# Redesigning a minibinder against a PilT domain-containing protein

The target was a PilT domain-containing protein from Cyanophyceae.

Target sequence: MSLLKILSGFEGLAQMLTDYAERVTLVINLLIYVEISIGFHQVEELEAALPADFFRCGLLPYETAFLAGQRFLQYRRRAGVSLSPLSDFYLGAHAVIAEMPLLTRDVNRYRAYFPTVHLLTP

Starting minibinder: KKKKFKDLLKDMLGNPKAAKAILLVLKLGAMVEEKDDDDDSDDEAKEFIELLIEFIEEILKALEEEEQ

A model of the two together, with the target as the first chain:
Amino acid sequence: MSLLKILSGFEGLAQMLTDYAERVTLVINLLIYVEISIGFHQVEELEAALPADFFRCGLLPYETAFLAGQRFLQYRRRAGVSLSPLSDFYLGAHAVIAEMPLLTRDVNRYRAYFPTVHLLTP
Amino acid sequence: KKKKFKDLLKDMLGNPKAAKAILLVLKLGAMVEEKDDDDDSDDEAKEFIELLIEFIEEILKALEEEEQ
Repeated sequence: MSLLKILSGFEGLAQMLTDYAERVTLVINLLIYVEISIGFHQVEELEAALPADFFRCGLLPYETAFLAGQRFLQYRRRAGVSLSPLSDFYLGAHAVIAEMPLLTRDVNRYRAYFPTVHLLTP
Repeated sequence: KKKKFKDLLKDMLGNPKAAKAILLVLKLGAMVEEKDDDDDSDDEAKEFIELLIEFIEEILKALEEEEQ
């Protein structure tokens, strides 16, 4: 597909996406912010890529850390050497504490260790 | 003042770095905070995210093809 074909349908799709984006905010935590930051030279450039009317960096509460650590320990005991980073367990624990649905494409990771989280899986 | 979401969509058409950043958030995961009602929002949130991912992936694919 060429860029010209995308442009010919762009305004209709852009309007659909914009209409929905006014009704939700995607909330990331500090650890997700760290992962994204690697691709940028300046903080201003990164923040321009994350528009504030759609993205919010949520404070990572202290109680999240203990839950994340306990679930990560359970995972390591079952899996041996970890293939999932500790930061995933912080995100799962954050969603538990904040009582927010979690958008993820990796259902099995979160379903097994954070079963109370409502998962939004594309 | 910070950029609006609609301005970001236009910027992605010529800025693969911005497009890649949004896609990375969607790949790593994010929590969803609704500004309104709950029940109808789950199905709409999933459809929205699927459409956004497909939109970004098509943009990145098209930009890579034009570099060849």

All structures and binding outcomes described here came from prediction rather than experiment.

## The binder's strand and first helix

The first variant combined K3→Q/K17→A/E33→M, and modeling suggested that it retained its affinity for the target. In the binder's strand, E33 had formed a salt bridge with target R56. Methionine gave that up but lay against target V27, R56 and M100, keeping the backbone hydrogen bond to T25. Binder A17 lost the lysine's salt bridge to target E45, while position 3 had hardly been engaged. New nonpolar contact may have offset the lost charge pairs. The starting design remained the current lead.

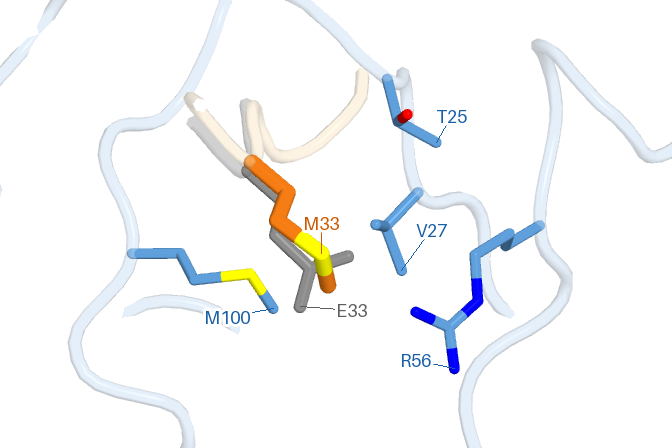
E33→M is shown with target T25, V27, R56 and M100, with the old side chain in gray, the new one in orange and target residues in blue. Only one of the repeated predictions is pictured each time, with dashes for its possible hydrogen bonds; a bond that most other predictions lack is treated as absent in the text.

The K6→R variant seemed, in the model, to bind about as strongly as the current lead. In the binder's first helix, lysine had rested against target T18; arginine instead met A14 and hydrogen-bonded to Q15. This looked like an even trade between surface contacts, and it was not kept.

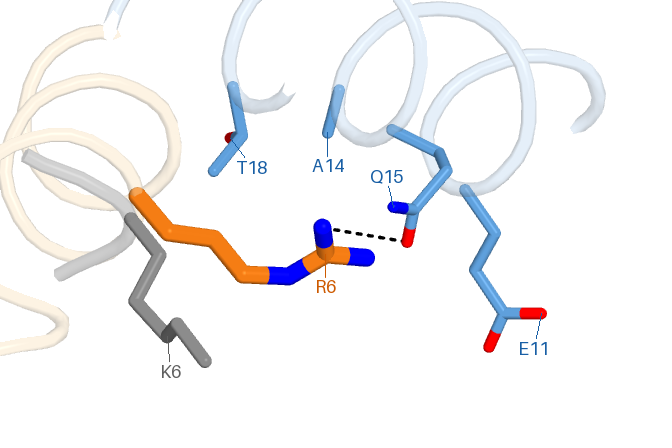
K6→R is shown with target E11, A14, Q15 and T18.

Next came L13→Y/A21→F/A30→F, predicted to bind about as tightly as the current lead. Binder F21 extended beyond the alanine's contact with target F40 to reach I36, L46, A49 and L50. Binder F30 kept its backbone hydrogen bond to target L103 and added contact with that residue and L26. Meanwhile, binder Y13 only grazed target F10, where leucine had met both L7 and F10. The aromatic rings found room without any net benefit, so the lead stood.

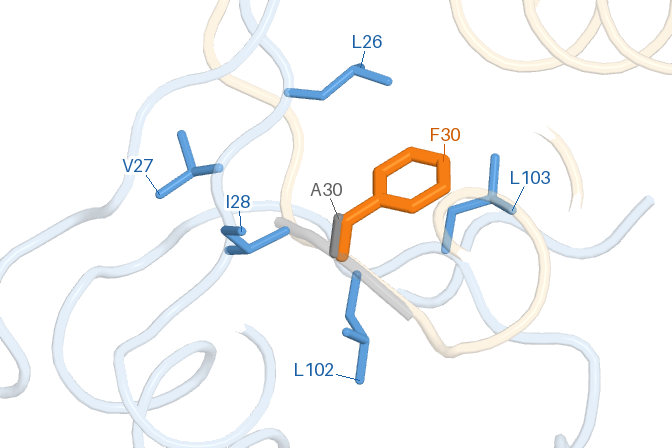
A30→F is shown with target L26, V27, I28, L102 and L103.

When M31→F/E44→A/L52→V was applied, predicted binding went down. Binder M31 had nestled among target V27, H94, A95 and M100, and phenylalanine added N29, L91 and L102. In the binder's third helix, A44 stayed against target Y20 but lost the glutamate's salt bridge to R23, while the shorter V52 still reached target L17. A crowded pocket or the missing charge pair could have been responsible, but the replacements were not separated. The variant was dropped.

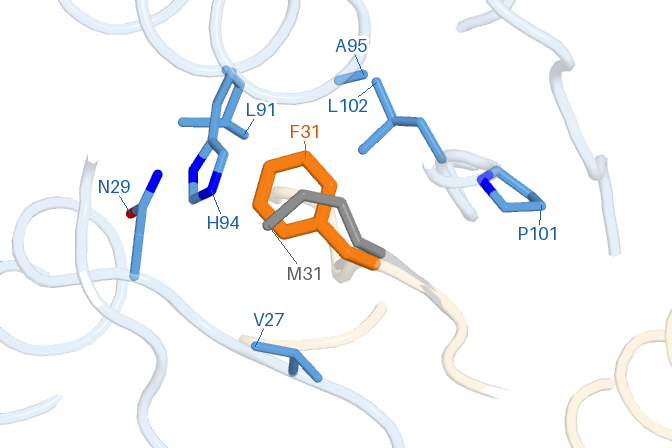
M31→F is shown with target V27, N29, L91, H94, A95, P101 and L102.

Binding was then evaluated for K6→R/L26→Q/E33→L, which hurt it in the prediction. Binder R6 again hydrogen-bonded to target Q15, and binder Q26 gained a hydrogen bond to target R105. Binder L33 kept its backbone bond to target T25 and touched M100, but lost both V27 and R56, which methionine had still reached. Since K6→R alone had been neutral, suspicion fell on the other replacements: leucine may have fitted poorly, or a polar residue may have unsettled the binder's second helix. None was carried forward.

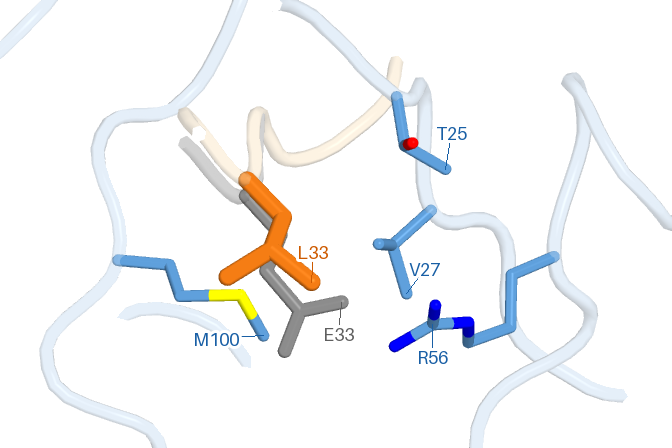
E33→L is shown with target T25, V27, R56 and M100.

## The binder's N-terminal region and the loop at position 13

With L13→F, the modeled interaction was undisturbed. Phenylalanine in this binder loop kept the leucine's contacts with target L7 and F10 and added L3 and I6. Elsewhere, contacts slipped, including that of binder V25 with target F55. Covering more of this hydrophobic patch brought no apparent advantage, and the lead was unchanged.

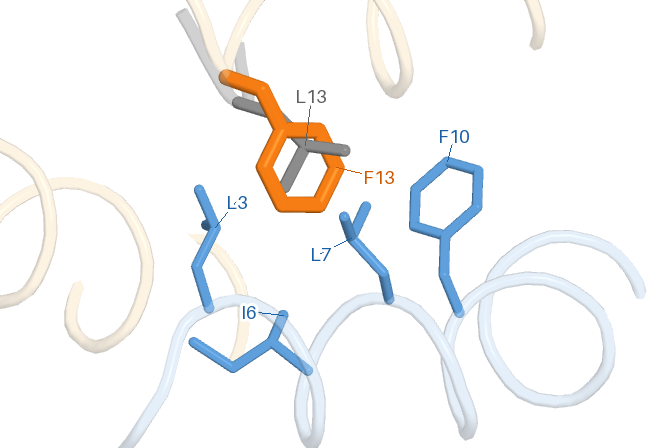
L13→F is shown with target L3, I6, L7 and F10.

Modeling suggested that, upon K3→D/F5→M/E58→Y, the binder retained its affinity. Binder M5 covered the same target residues as phenylalanine, namely L17, T18, A21 and F54, although the backbone hydrogen bond to D53 disappeared. Binder D3 found no lasting partner, and binder Y58 settled against target I6. A flexible hydrophobic side chain seemed an adequate substitute for the ring at position 5, but the variant was not adopted.

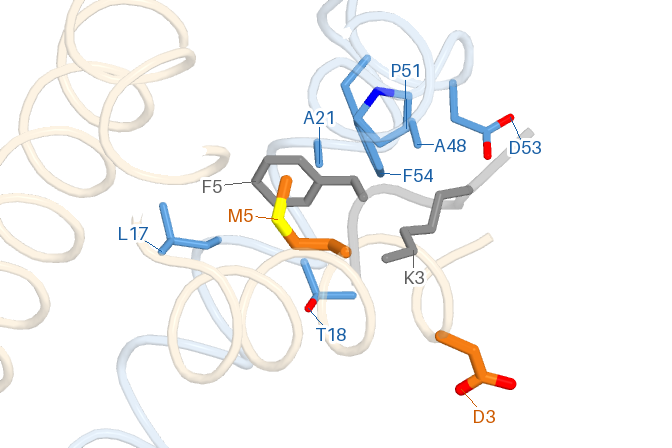
F5→M and K3→D are shown with target L17, T18, A21, A48, P51, D53 and F54.

The L13→K variant appeared, by computation, to bind more strongly than the current lead. Lysine abandoned the leucine's contacts with target L7 and F10 and made no stable ones of its own. Elsewhere, binder F5 moved from target L17 and T18 toward F55, binder K17 hydrogen-bonded to the backbone of target G39, and binder A18 met target A49.

A charged residue that is comfortable in water may have let the neighboring helices settle differently. Simply leaving the patch was probably not enough, since tyrosine had largely done so in a neutral variant. L13→K was carried forward as the new lead.

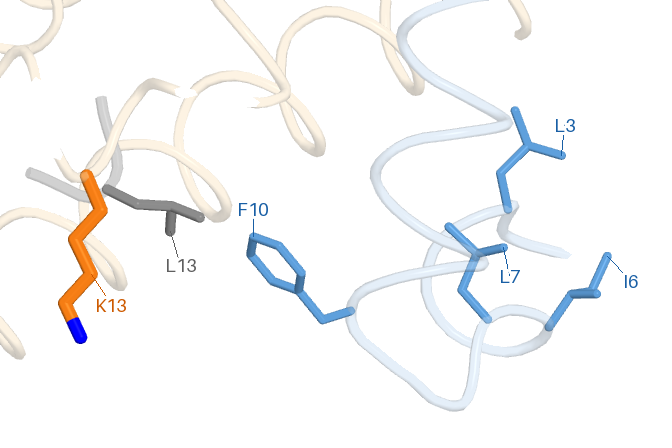
L13→K is shown with target L3, I6, L7 and F10.

## The binder's second and third helices

The A21→T variant was predicted to bind about as tightly as the current lead. In the binder's second helix, threonine kept the alanine's contact with target F40 and added A49 and L50. Together with the earlier phenylalanine, this suggested a site with spare room but little reward for filling it. Alanine stayed.

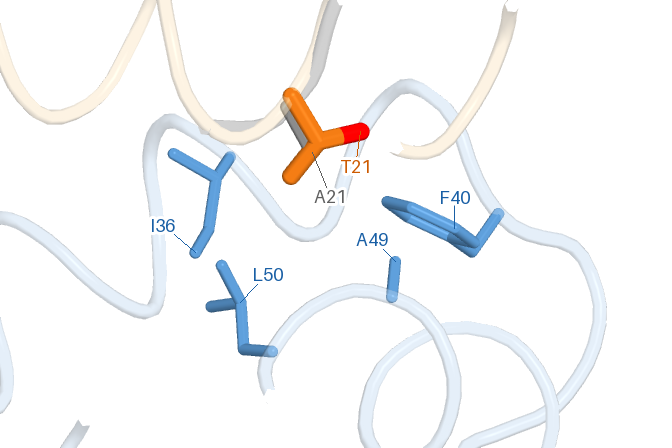
A21→T is shown with target I36, F40, A49 and L50.

When K27→L/L51→F/F55→I was applied, predicted binding fell sharply. In the lead, binder L51 had lain against target L13 and L17, and binder F55 against target F10, L13 and L17. Neither new side chain held any consistent contact. Binder L27 reached target I6, F10 and R105, where lysine had only brushed R105, and the binder as a whole shifted its position.

Both replacements in the third helix were hydrophobic, so shape probably mattered here as well as greasiness, although no single replacement could be blamed. The lead was retained.

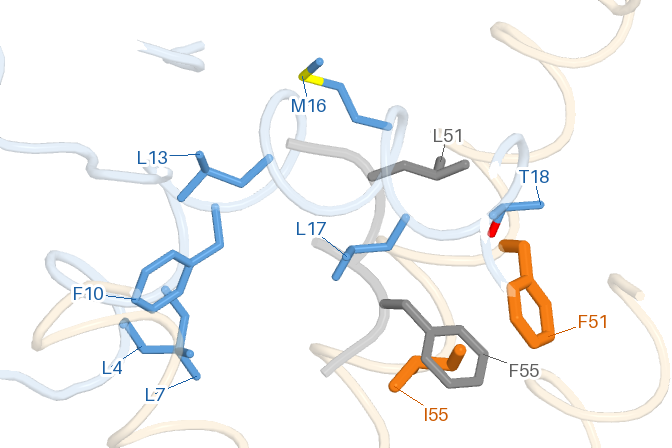
F55→I and L51→F are shown with target L4, L7, F10, L13, M16, L17 and T18.

Binding was evaluated for D40→E, which neither helped nor hurt in the model. Binder D40, in the third helix, had formed a salt bridge with target R23, and the longer glutamate did not stay in touch with the target. Exposed charge pairs compete with water and often contribute little, which may explain the indifference. Aspartate was kept.

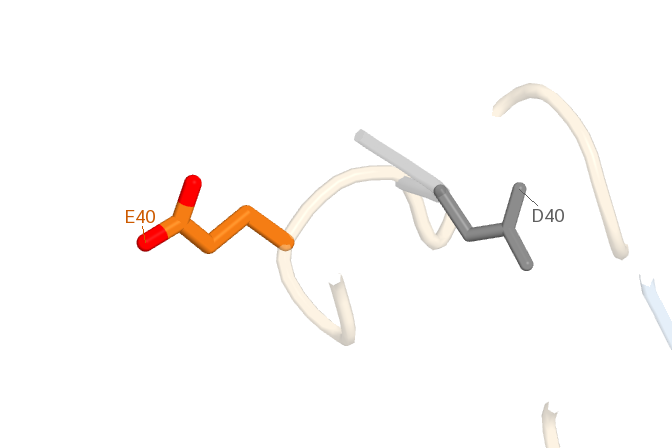
D40→E is shown with the old binder laid onto the new pose, and no target residue is near enough to be drawn.

## The binder's first helix and the end of its strand

With F5→M/K6→R/E34→Y, the predicted interaction was reinforced. Binder M5 kept contact with target P51 and F54 and the backbone hydrogen bond to D53, while releasing A21 and F55. Binder R6 stayed against target T18 and added a salt bridge to E22. At the end of the binder's strand, Y34 lay against target V24, which glutamate had scarcely reached; a broad ring suits a nonpolar neighbor better than a carboxylate does.

F5→M and K6→R had each appeared in neutral variants, which might suggest crediting the tyrosine. Those variants lacked K13, however, and E34→Y was never tried alone. All three replacements passed into the new lead.

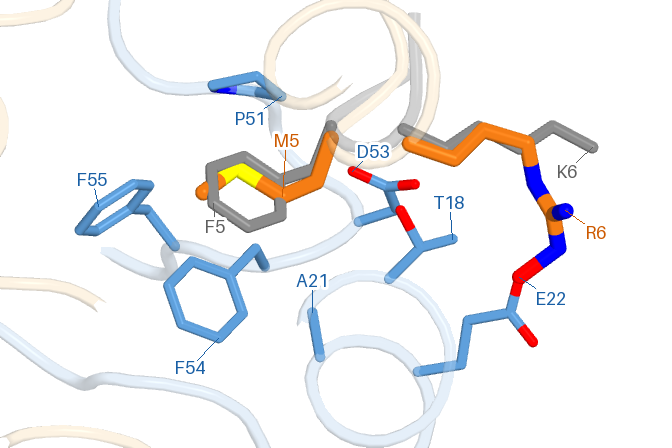
F5→M and K6→R are shown with target T18, A21, E22, P51, D53, F54 and F55.

Modeling suggested that, upon L8→Y, the binder lost much of its affinity. Locally, tyrosine kept the leucine's contact with target P51 and added A49, including a hydrogen bond to its backbone. But binder M5 lost target P51 and its hydrogen bond to D53, and binder R6 lost target T18. The larger side chain probably displaced the first helix, a reminder to inspect the neighbors before valuing a new hydrogen bond. Leucine remained.

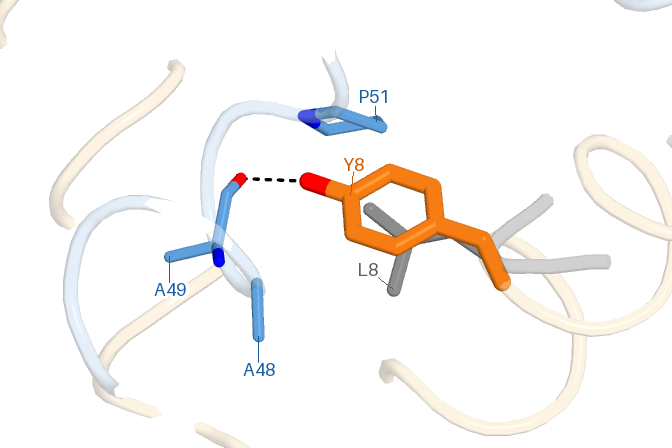
L8→Y is shown with target A48, A49 and P51.

The L8→Y/I49→V/E58→L variant seemed, in the prediction, to bind far less strongly than the current lead. Binder Y8 made the same contacts as before, with the same losses at binder M5 and R6. Binder V49 kept target L103 and P122 but no longer reached L26, while binder L58 touched target F10 as glutamate had. Tyrosine alone had caused a large drop, so the other replacements could not be judged beyond their failure to rescue it. The lead stood.

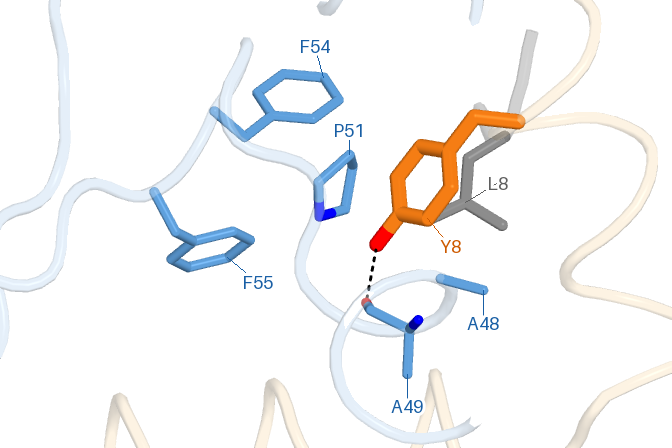
L8→Y is shown in this combination with target A48, A49, P51, F54 and F55.

## The binder's C-terminal end and the loop before its strand

The L23→K/E58→L/I59→A variant was predicted to bind far less tightly than the current lead. Binder position 23 made no regular contact with the target as either residue. Binder L58 left target F10 and only skimmed I6 and L13, while binder A59 still touched F10 with a much smaller side chain. Binder K17 also lost its hydrogen bond to target G39.

These changes did not fully explain so large a drop. Removing the hydrophobic L23 and I59 may have weakened the binder's own fold. The variant was discarded.

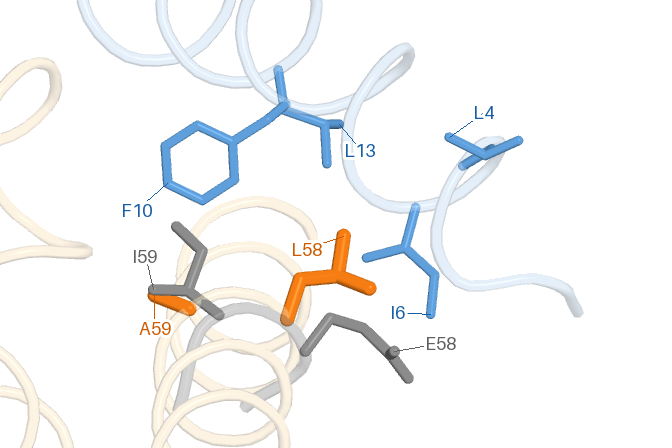
E58→L and I59→A are shown with target L4, I6, F10 and L13.

When A30→V was applied, predicted binding went down. Valine, in the loop before the binder's strand, kept the backbone hydrogen bond to target L103 and added no contact. Farther away, binder M5 lost target P51 and D53, and binder R6 lost target T18. The local contacts offered no explanation. Size alone seemed unlikely, since phenylalanine had been tolerated in an earlier combination, but valine's branching near the backbone may have strained the loop. Alanine was kept.

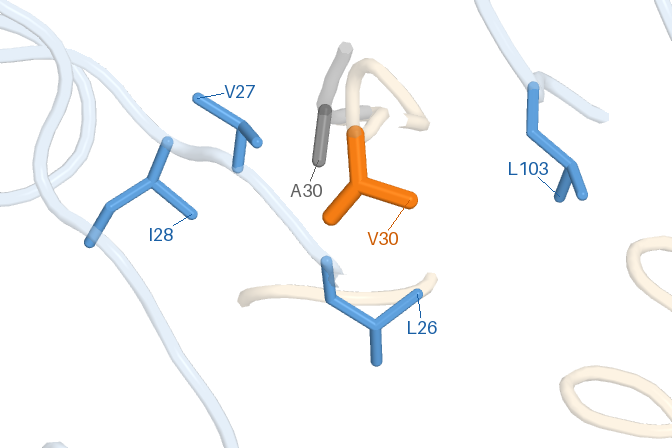
A30→V is shown with target L26, V27, I28 and L103.

## What this target wants from a binder

The best design carried F5→M/K6→R/L13→K/E34→Y. It was predicted to bind far better than the starting design, with a confidently modeled interface.

Final sequence: KKKKMRDLLKDMKGNPKAAKAILLVLKLGAMVEYKDDDDDSDDEAKEFIELLIEFIEEILKALEEEEQ

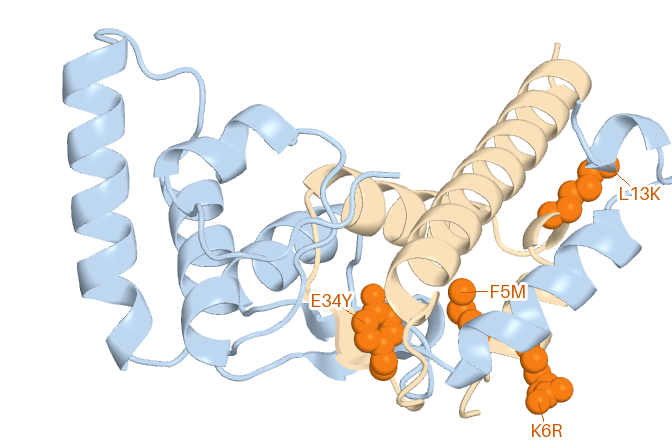
The whole final complex is shown with the target in pale blue, the binder in pale orange and the side chains that differ from the start as orange spheres.

The predictions favored a binder strand held to the target by backbone hydrogen bonds, with binder positions 30, 31, 32, 33 and 35 pairing with target L103, V27, P101, T25 and R23, respectively. Alanine suited position 30, flexible M31 occupied the pocket by target H94 and A95, E33 paired with target R56, and aromatic Y34 covered target V24.

On either side, the favored design used hydrophobic side chains. Binder F48, L52, F55 and I59 covered the target face bearing F10, L13, L17 and Y20, while binder I22, L24, V25 and L28 met the patch around target I32, I36 and F55. Many of these were never varied, so their role was inferred from contacts. In the first helix, the models favored M5 and a compact L8 beside target P51, with R6 near target E22. They also favored lysine at binder position 13, though it made no lasting contact.

The predictions argued against tyrosine at binder position 8 and valine at position 30. Less directly, they argued against reshaping binder L51 and F55 or removing hydrophobic bulk from L23 and I59. Extra contacts at binder positions 13 and 21 earned nothing, so the models favored side chains that let the whole binder sit well over those that merely touched more of the target.